Designing a minibinder against a DUF6883 domain-containing protein

The surface that this minibinder covers on its target, a DUF6883 domain-containing protein from Pseudomonadota, centres on a helix with exposed aromatic and aliphatic side chains. On one side lies a loop rich in polar and charged residues. On the other are strands that display basic residues, together with the proline-containing end of the chain. All structures and outcomes described here are computed, and none rests on a binding measurement.

Target sequence: MATMPNADFAVVEDGKLLAYILDPSHKDGWPKGLFLAAQGFNVLDVESVRDALLVHGRTNQVSETVQTAFGVKYRVDGPMRAPAGDVQVRTVWQIDTGQTAPRFVTMVPLPRRL

Starting binder, 83 residues: QDELEIILKLFDYQEKLLKKRGNEEGIKKLRKMKKEVEKEKDPRKRRYKVYTFFVPYVVETGDTDFVYAIFELLFPDWDDDDQ

The binder engages this surface with its third and fourth helices and an acidic tail. On helix 3, R44 forms a salt bridge with target D23, while R47 and Y48 lie along the same target loop. Binder V50, Y51, V55, V58 and V59 follow the target helix from W30 to A38. From helix 4, V67, Y68, I70, F71 and L74 cover a patch that includes target W30, P31, F35 and P109. In the tail, W78 rests on target V108 to P111, and D81 pairs with target R75.

Each mutant is made from the best design so far, called the working design, and is compared with it. All mutations are in the binder.

1. E3D, in helix 1, is predicted to be tolerated, with no clear gain or loss. The glutamate only grazes target K27 and W30, and the shorter aspartate keeps both the charge and a light touch on W30. Binder L74 and F75 lose their packing against the target in this model, at no apparent cost. The starting sequence remains the working design.

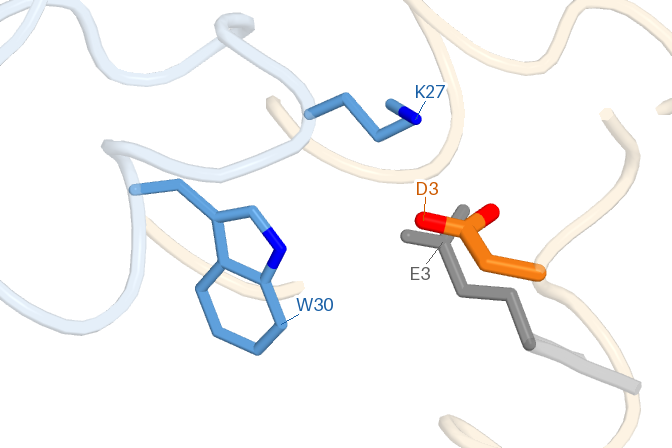
E3D beside target K27 and W30, with the old side chain in gray, the new one in orange and target residues in blue. Throughout, dashed lines are the polar contacts of just the one model drawn; some don't hold up in repeat predictions, and the text doesn't count them.

2. E3N/Y48F/D79E is predicted to weaken binding. N3 makes a hydrogen bond to target W30, and F48 rests on target P24 as the tyrosine does. In the tail, E79 gives up the aspartate's faint contacts with target R75, R90 and V108, and binder L74 and F75 again lose their packing. The new hydrogen bond seems not to compensate, but the loss cannot be assigned to any one mutation.

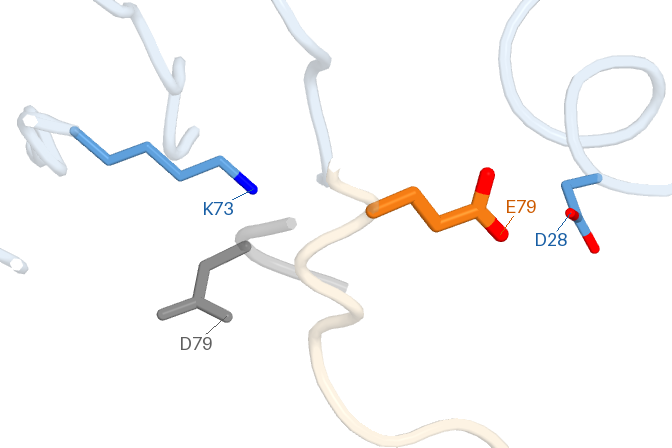
D79E near target D28 and K73, with the old binder laid onto the new pose.

3. W78D is expected to leave affinity about the same. The tryptophan lies across target V108, P109, L110 and P111, whereas the aspartate finds no lasting partner. Nearby, binder D79 gains a salt bridge to target R75, although binder D82 approaches the like-charged target D28. The tail may be able to trade nonpolar contact for charge pairing. The working design keeps W78.

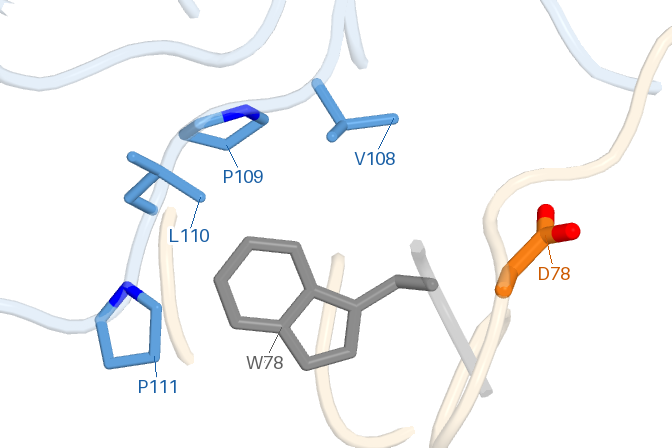
W78D beside target V108, P109, L110 and P111.

4. The combination Y48F/L74V/F75L is predicted to diminish binding. F48 still meets target P24, but the smaller residues around the end of helix 4 fall short: V74 loses target W30, and L75 loses target D28 and P31. Binder I7 gains contact with W30. Reduced coverage of this patch is a plausible cause, though the mutations are not separated here.

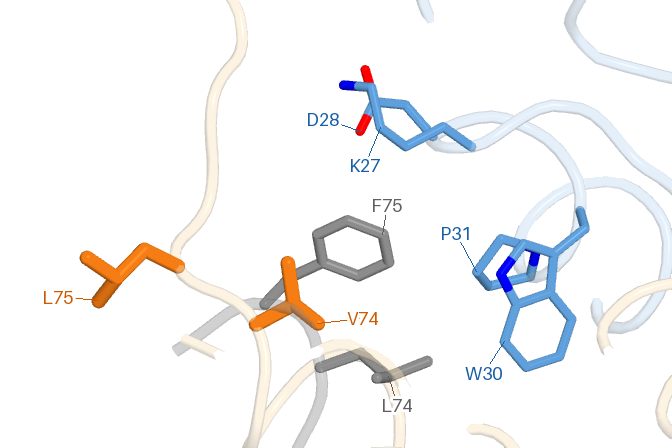
L74V and F75L with target K27, D28, W30 and P31.

5. L74R is predicted to boost binding. Leucine at this helix 4 position lies against target W30. Arginine instead reaches the polar loop, forming a salt bridge with target D28 and a hydrogen bond to the backbone of target K27. Its long chain and positively charged, hydrogen-donating tip suit the edge of the nonpolar patch, and these bonds apparently outweigh the nearby positive charge of K27. This mutant becomes the working design.

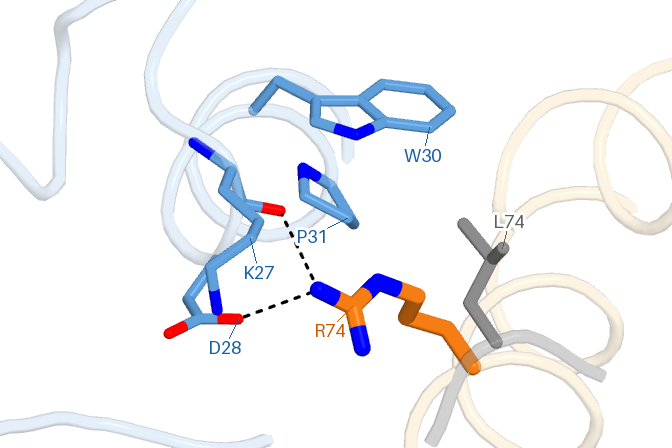
L74R among target K27, D28, W30 and P31.

6. Y51F, in helix 3, is predicted to have little effect on binding. Phenylalanine covers target P24, W30, G33 and L34 just as tyrosine does, which suggests that the ring does the work and the hydroxyl is dispensable. A new backbone hydrogen bond between binder Q83 and target K16 brings no evident benefit, and the working design is unchanged.

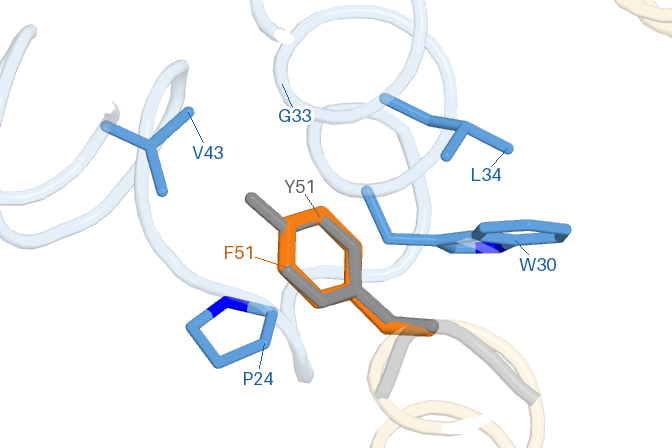
Y51F with target P24, W30, G33, L34 and V43.

7. R44H/F66W/R74M is expected to reduce affinity sharply. H44 stays against target S25 but loses the backbone hydrogen bond to it and the salt bridge to target D23. M74 exchanges the bonds to target K27 and D28 for nonpolar contact with W30 and P31. In helix 4, W66 settles on target L34, which phenylalanine only brushes. Losing polar anchors on the target loop probably matters, although each mutation's share is unknown.

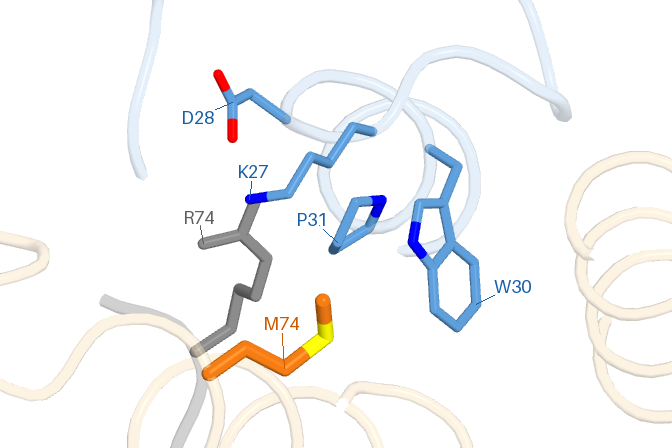
R74M beside target K27, D28, W30 and P31.

8. D82R reverses a charge near the end of the tail and is predicted to be tolerated. Neither aspartate nor arginine holds a steady contact with the target, so even this large chemical change has little to act on. It is not carried forward.

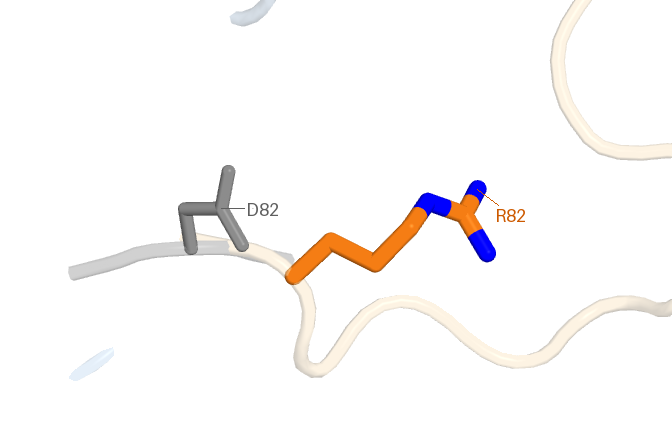
D82R, with no target residue close enough to be drawn.

9. R44N is predicted to be damaging. The arginine in helix 3 pairs with target D23 and both packs against and hydrogen-bonds to target S25. Asparagine retains only a glancing contact with S25. Since this is a single mutation, it suggests that polarity alone is insufficient here and that the site favors arginine's reach and positive charge.

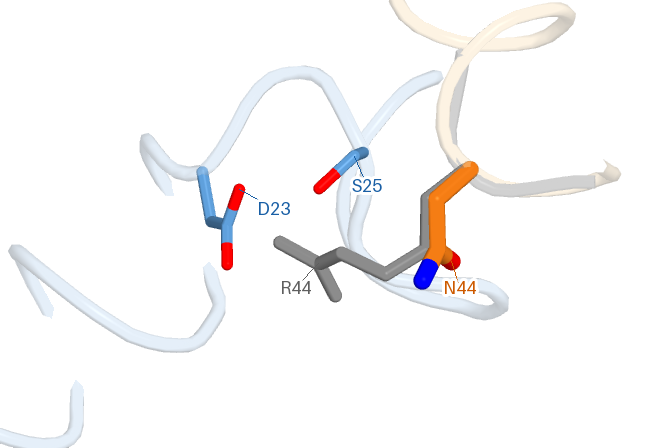
R44N next to target D23 and S25.

10. I70L, in helix 4, is expected to enhance affinity. Isoleucine touches target P31, while leucine, with the same volume but a branch farther from the backbone, reaches W30 as well. The surrounding interface also adjusts. Binder V55 gains target A37, F66 gains target L34, and D80 pairs with target K32, while binder Y51, V58 and Y68 lose target W30, L34 and P109, respectively. A better match of shape is a reasonable inference, and L70 joins R74 in the working design.

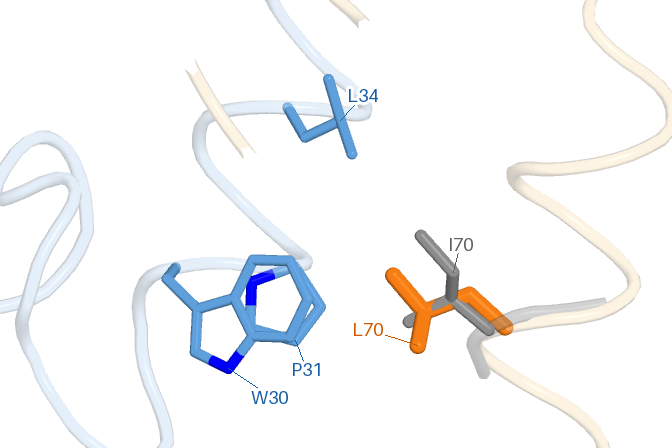
I70L with target W30, P31 and L34.

11. With D79E, predicted binding is essentially unchanged. The aspartate's salt bridge to target R75 is lost, and glutamate merely skims target V108. However, binder D80 leaves target K32 to pair with R75, while binder D81 leaves R75 for a hydrogen bond to target Y20. Neighboring acidic residues seem able to stand in for one another. The working design retains D79.

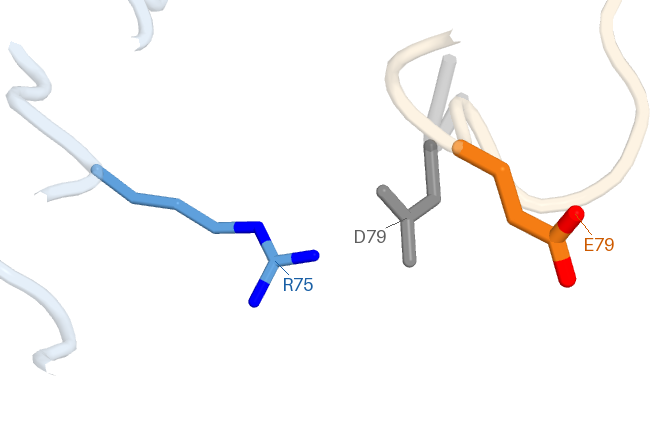
D79E near target R75.

12. Y51F, now made in the presence of L70, is predicted to strengthen binding. The ring keeps target P24, G33 and L34 and adds target V43. Removing the hydroxyl may let it sit more snugly in this nonpolar site. The same mutation is neutral in mutant 6, whose background differs only at position 70, so its value appears to depend on the surrounding packing. F51 enters the working design.

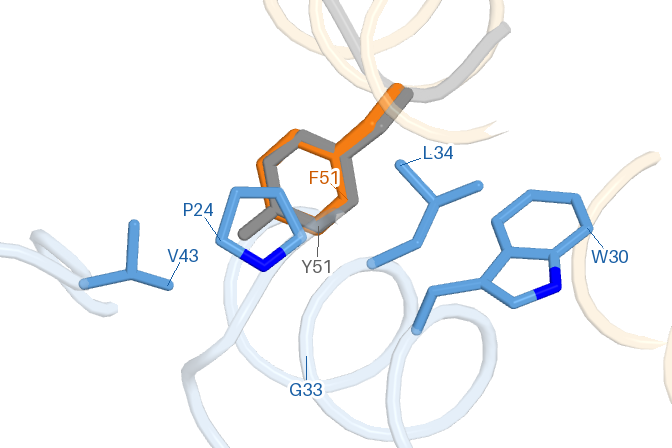
Y51F among target P24, W30, G33, L34 and V43.

13. The tail mutation D81I is predicted to be tolerated without improving binding. In the working design, the aspartate has only a slight contact with target T106. Isoleucine lies against target V108, and binder D82 gains salt bridges to target R75 and R90. These gains may be offset as binder V55 loses target A37 and binder F75 loses target P31 and K32. The mutation is set aside.

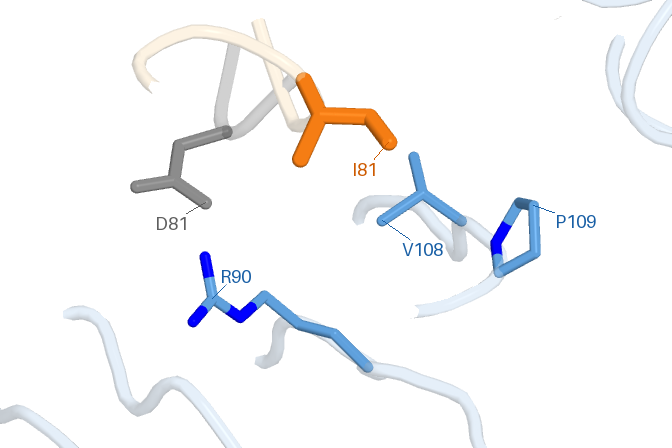
D81I with target R90, V108 and P109, the old binder being laid onto the new pose.

14. Y48K is predicted to diminish binding. Both side chains reach from helix 3 to target P24, and binder Y68 even regains target P109, so the contacts do not explain the result. An aromatic ring may offer proline a better surface than a flexible lysine does, at least in this background. The working design stays as it is.

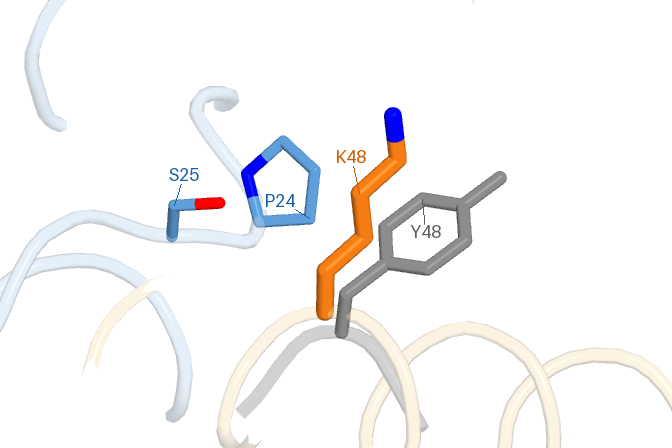
Y48K beside target P24 and S25.

15. T64A, near the start of helix 4, is expected to reduce affinity. Threonine sits against target A38, whereas alanine loses that contact and only grazes target R112. Binder F51 and V58 gain packing along the target helix, and binder W78 loses target L110. Alanine may be too small to fill this edge of the interface, so T64 is retained.

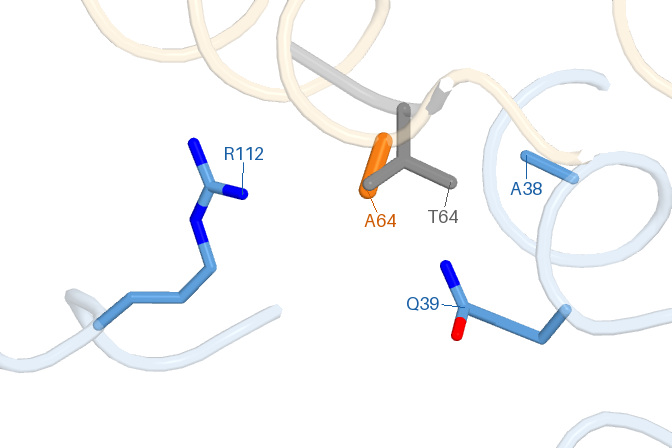
T64A with target A38, Q39 and R112.

16. K32R/Y48K/D79K is predicted to weaken binding. Binder position 32, in helix 2, makes no stable target contact with either side chain. K48 remains on target P24. K79 makes a backbone hydrogen bond to target R90, but brings positive charge to a position where aspartate lightly touches target R75 and R90. Y48K is already unfavorable alone in this background, so the effect of the other mutations is uncertain. None is adopted from this mutant.

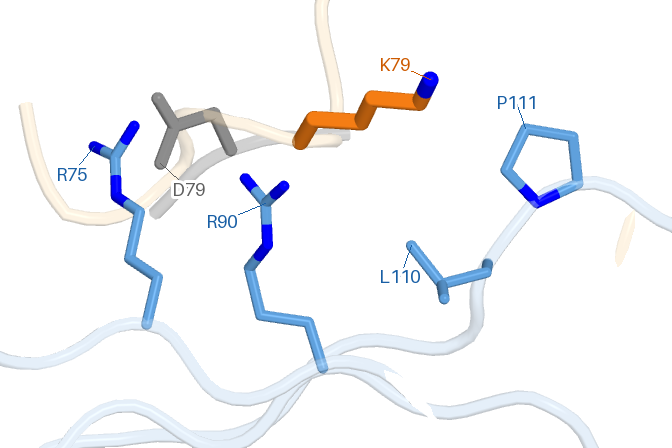
D79K near target R75, R90, L110 and P111.

17. R74M on its own is predicted to be severely damaging. Methionine lies against target W30 and P31, but cannot replace the salt bridge to target D28 or the hydrogen bond to the backbone of target K27. Renewed contact between binder Y68 and target P109 does not rescue it. This isolates one mutation from mutant 7 and suggests that polar bonds at position 74 are worth much more than added nonpolar contact.

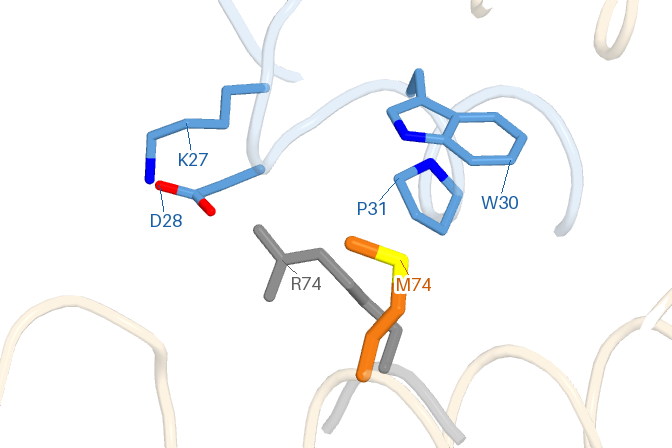
R74M with target K27, D28, W30 and P31.

18. Y48K/V58L/F66I is predicted to be advantageous. In helix 3, the longer L58 keeps valine's contact with target A38 and extends to L34. I66 withdraws from target L34 as binder V67 gains it, and binder Y68 regains target P109. K48 now only brushes target P24 and S25. Given the cost of Y48K alone, repacking around L34 is the likelier source of the gain, but no single mutation can be credited. All three pass into the working design.

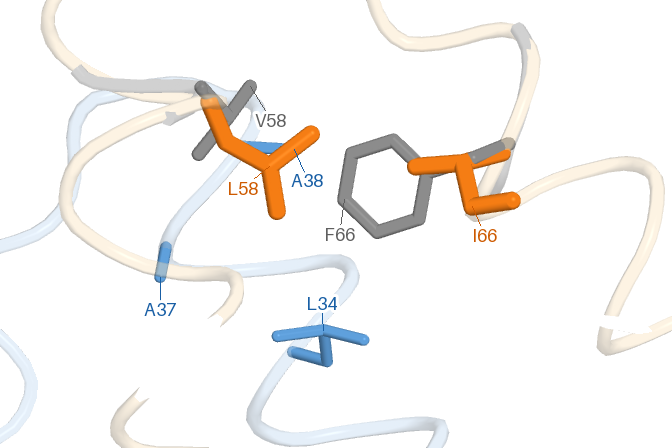
V58L and F66I beside target L34, A37 and A38.

19. R74W is expected to reduce affinity greatly. The mutant cannot be placed on the target with confidence, so its contacts are unknown. Tryptophan lacks the charge and flexibility with which arginine engages target D28 and the backbone of K27, and the outcome agrees with the poorer predictions for leucine and methionine here. R74 stays.

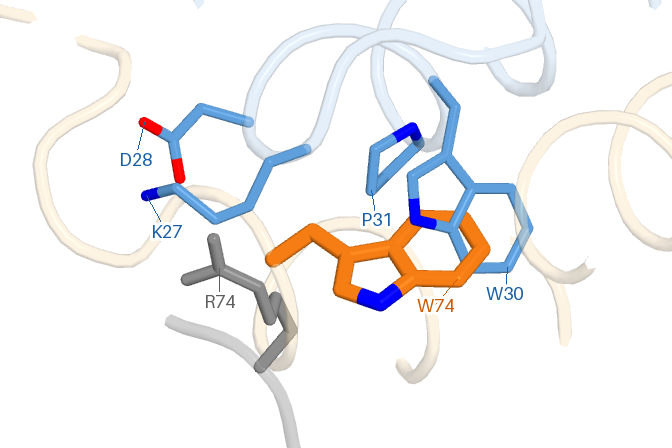
R74W with target K27, D28, W30 and P31, the mutant being laid onto the earlier design's pose.

The best design overall is mutant 18, which carries Y48K/Y51F/V58L/F66I/I70L/L74R relative to the start. It is predicted to bind far better than the starting design, and its interface is modelled with confidence.

Final binder: QDELEIILKLFDYQEKLLKKRGNEEGIKKLRKMKKEVEKEKDPRKRRKKVFTFFVPYLVETGDTDIVYALFELRFPDWDDDDQ

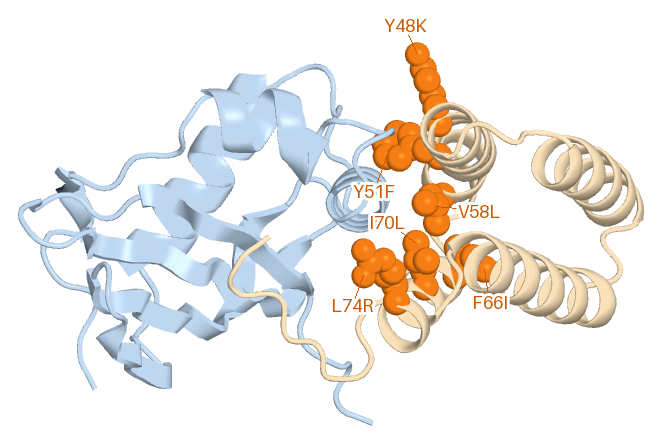
The final complex, with the target in pale blue, the binder in pale orange and the side chains that differ from the start as orange spheres.

The predictions favor a binder that covers the target's nonpolar helix and fastens onto the adjacent loop with long, positively charged side chains. Binder R74, paired with target D28, is the clearest case, followed by R44, paired with target D23. Binder R47 also hydrogen-bonds to this loop, although no mutant tests it.

Across the nonpolar patch, the models favor closely fitted hydrophobic residues: leucine at binder position 70 against target W30 and P31 and, alongside it, phenylalanine at 51 against target P24, G33 and L34. Binder L58 covers target L34 and A38, though it is supported only as part of a combination, and T64 sits at the edge beside A38. Binder V67, Y68 and F71 cover target F35 in both the starting and final models, but are never varied. The acidic tail complements target K32 and R75, yet tolerates single mutations and seems to need no exact arrangement.

The changes to avoid, according to these predictions, are nonpolar replacements for R74, a short neutral side chain in place of R44, trimming T64 to alanine, and introducing lysine at position 48 on its own.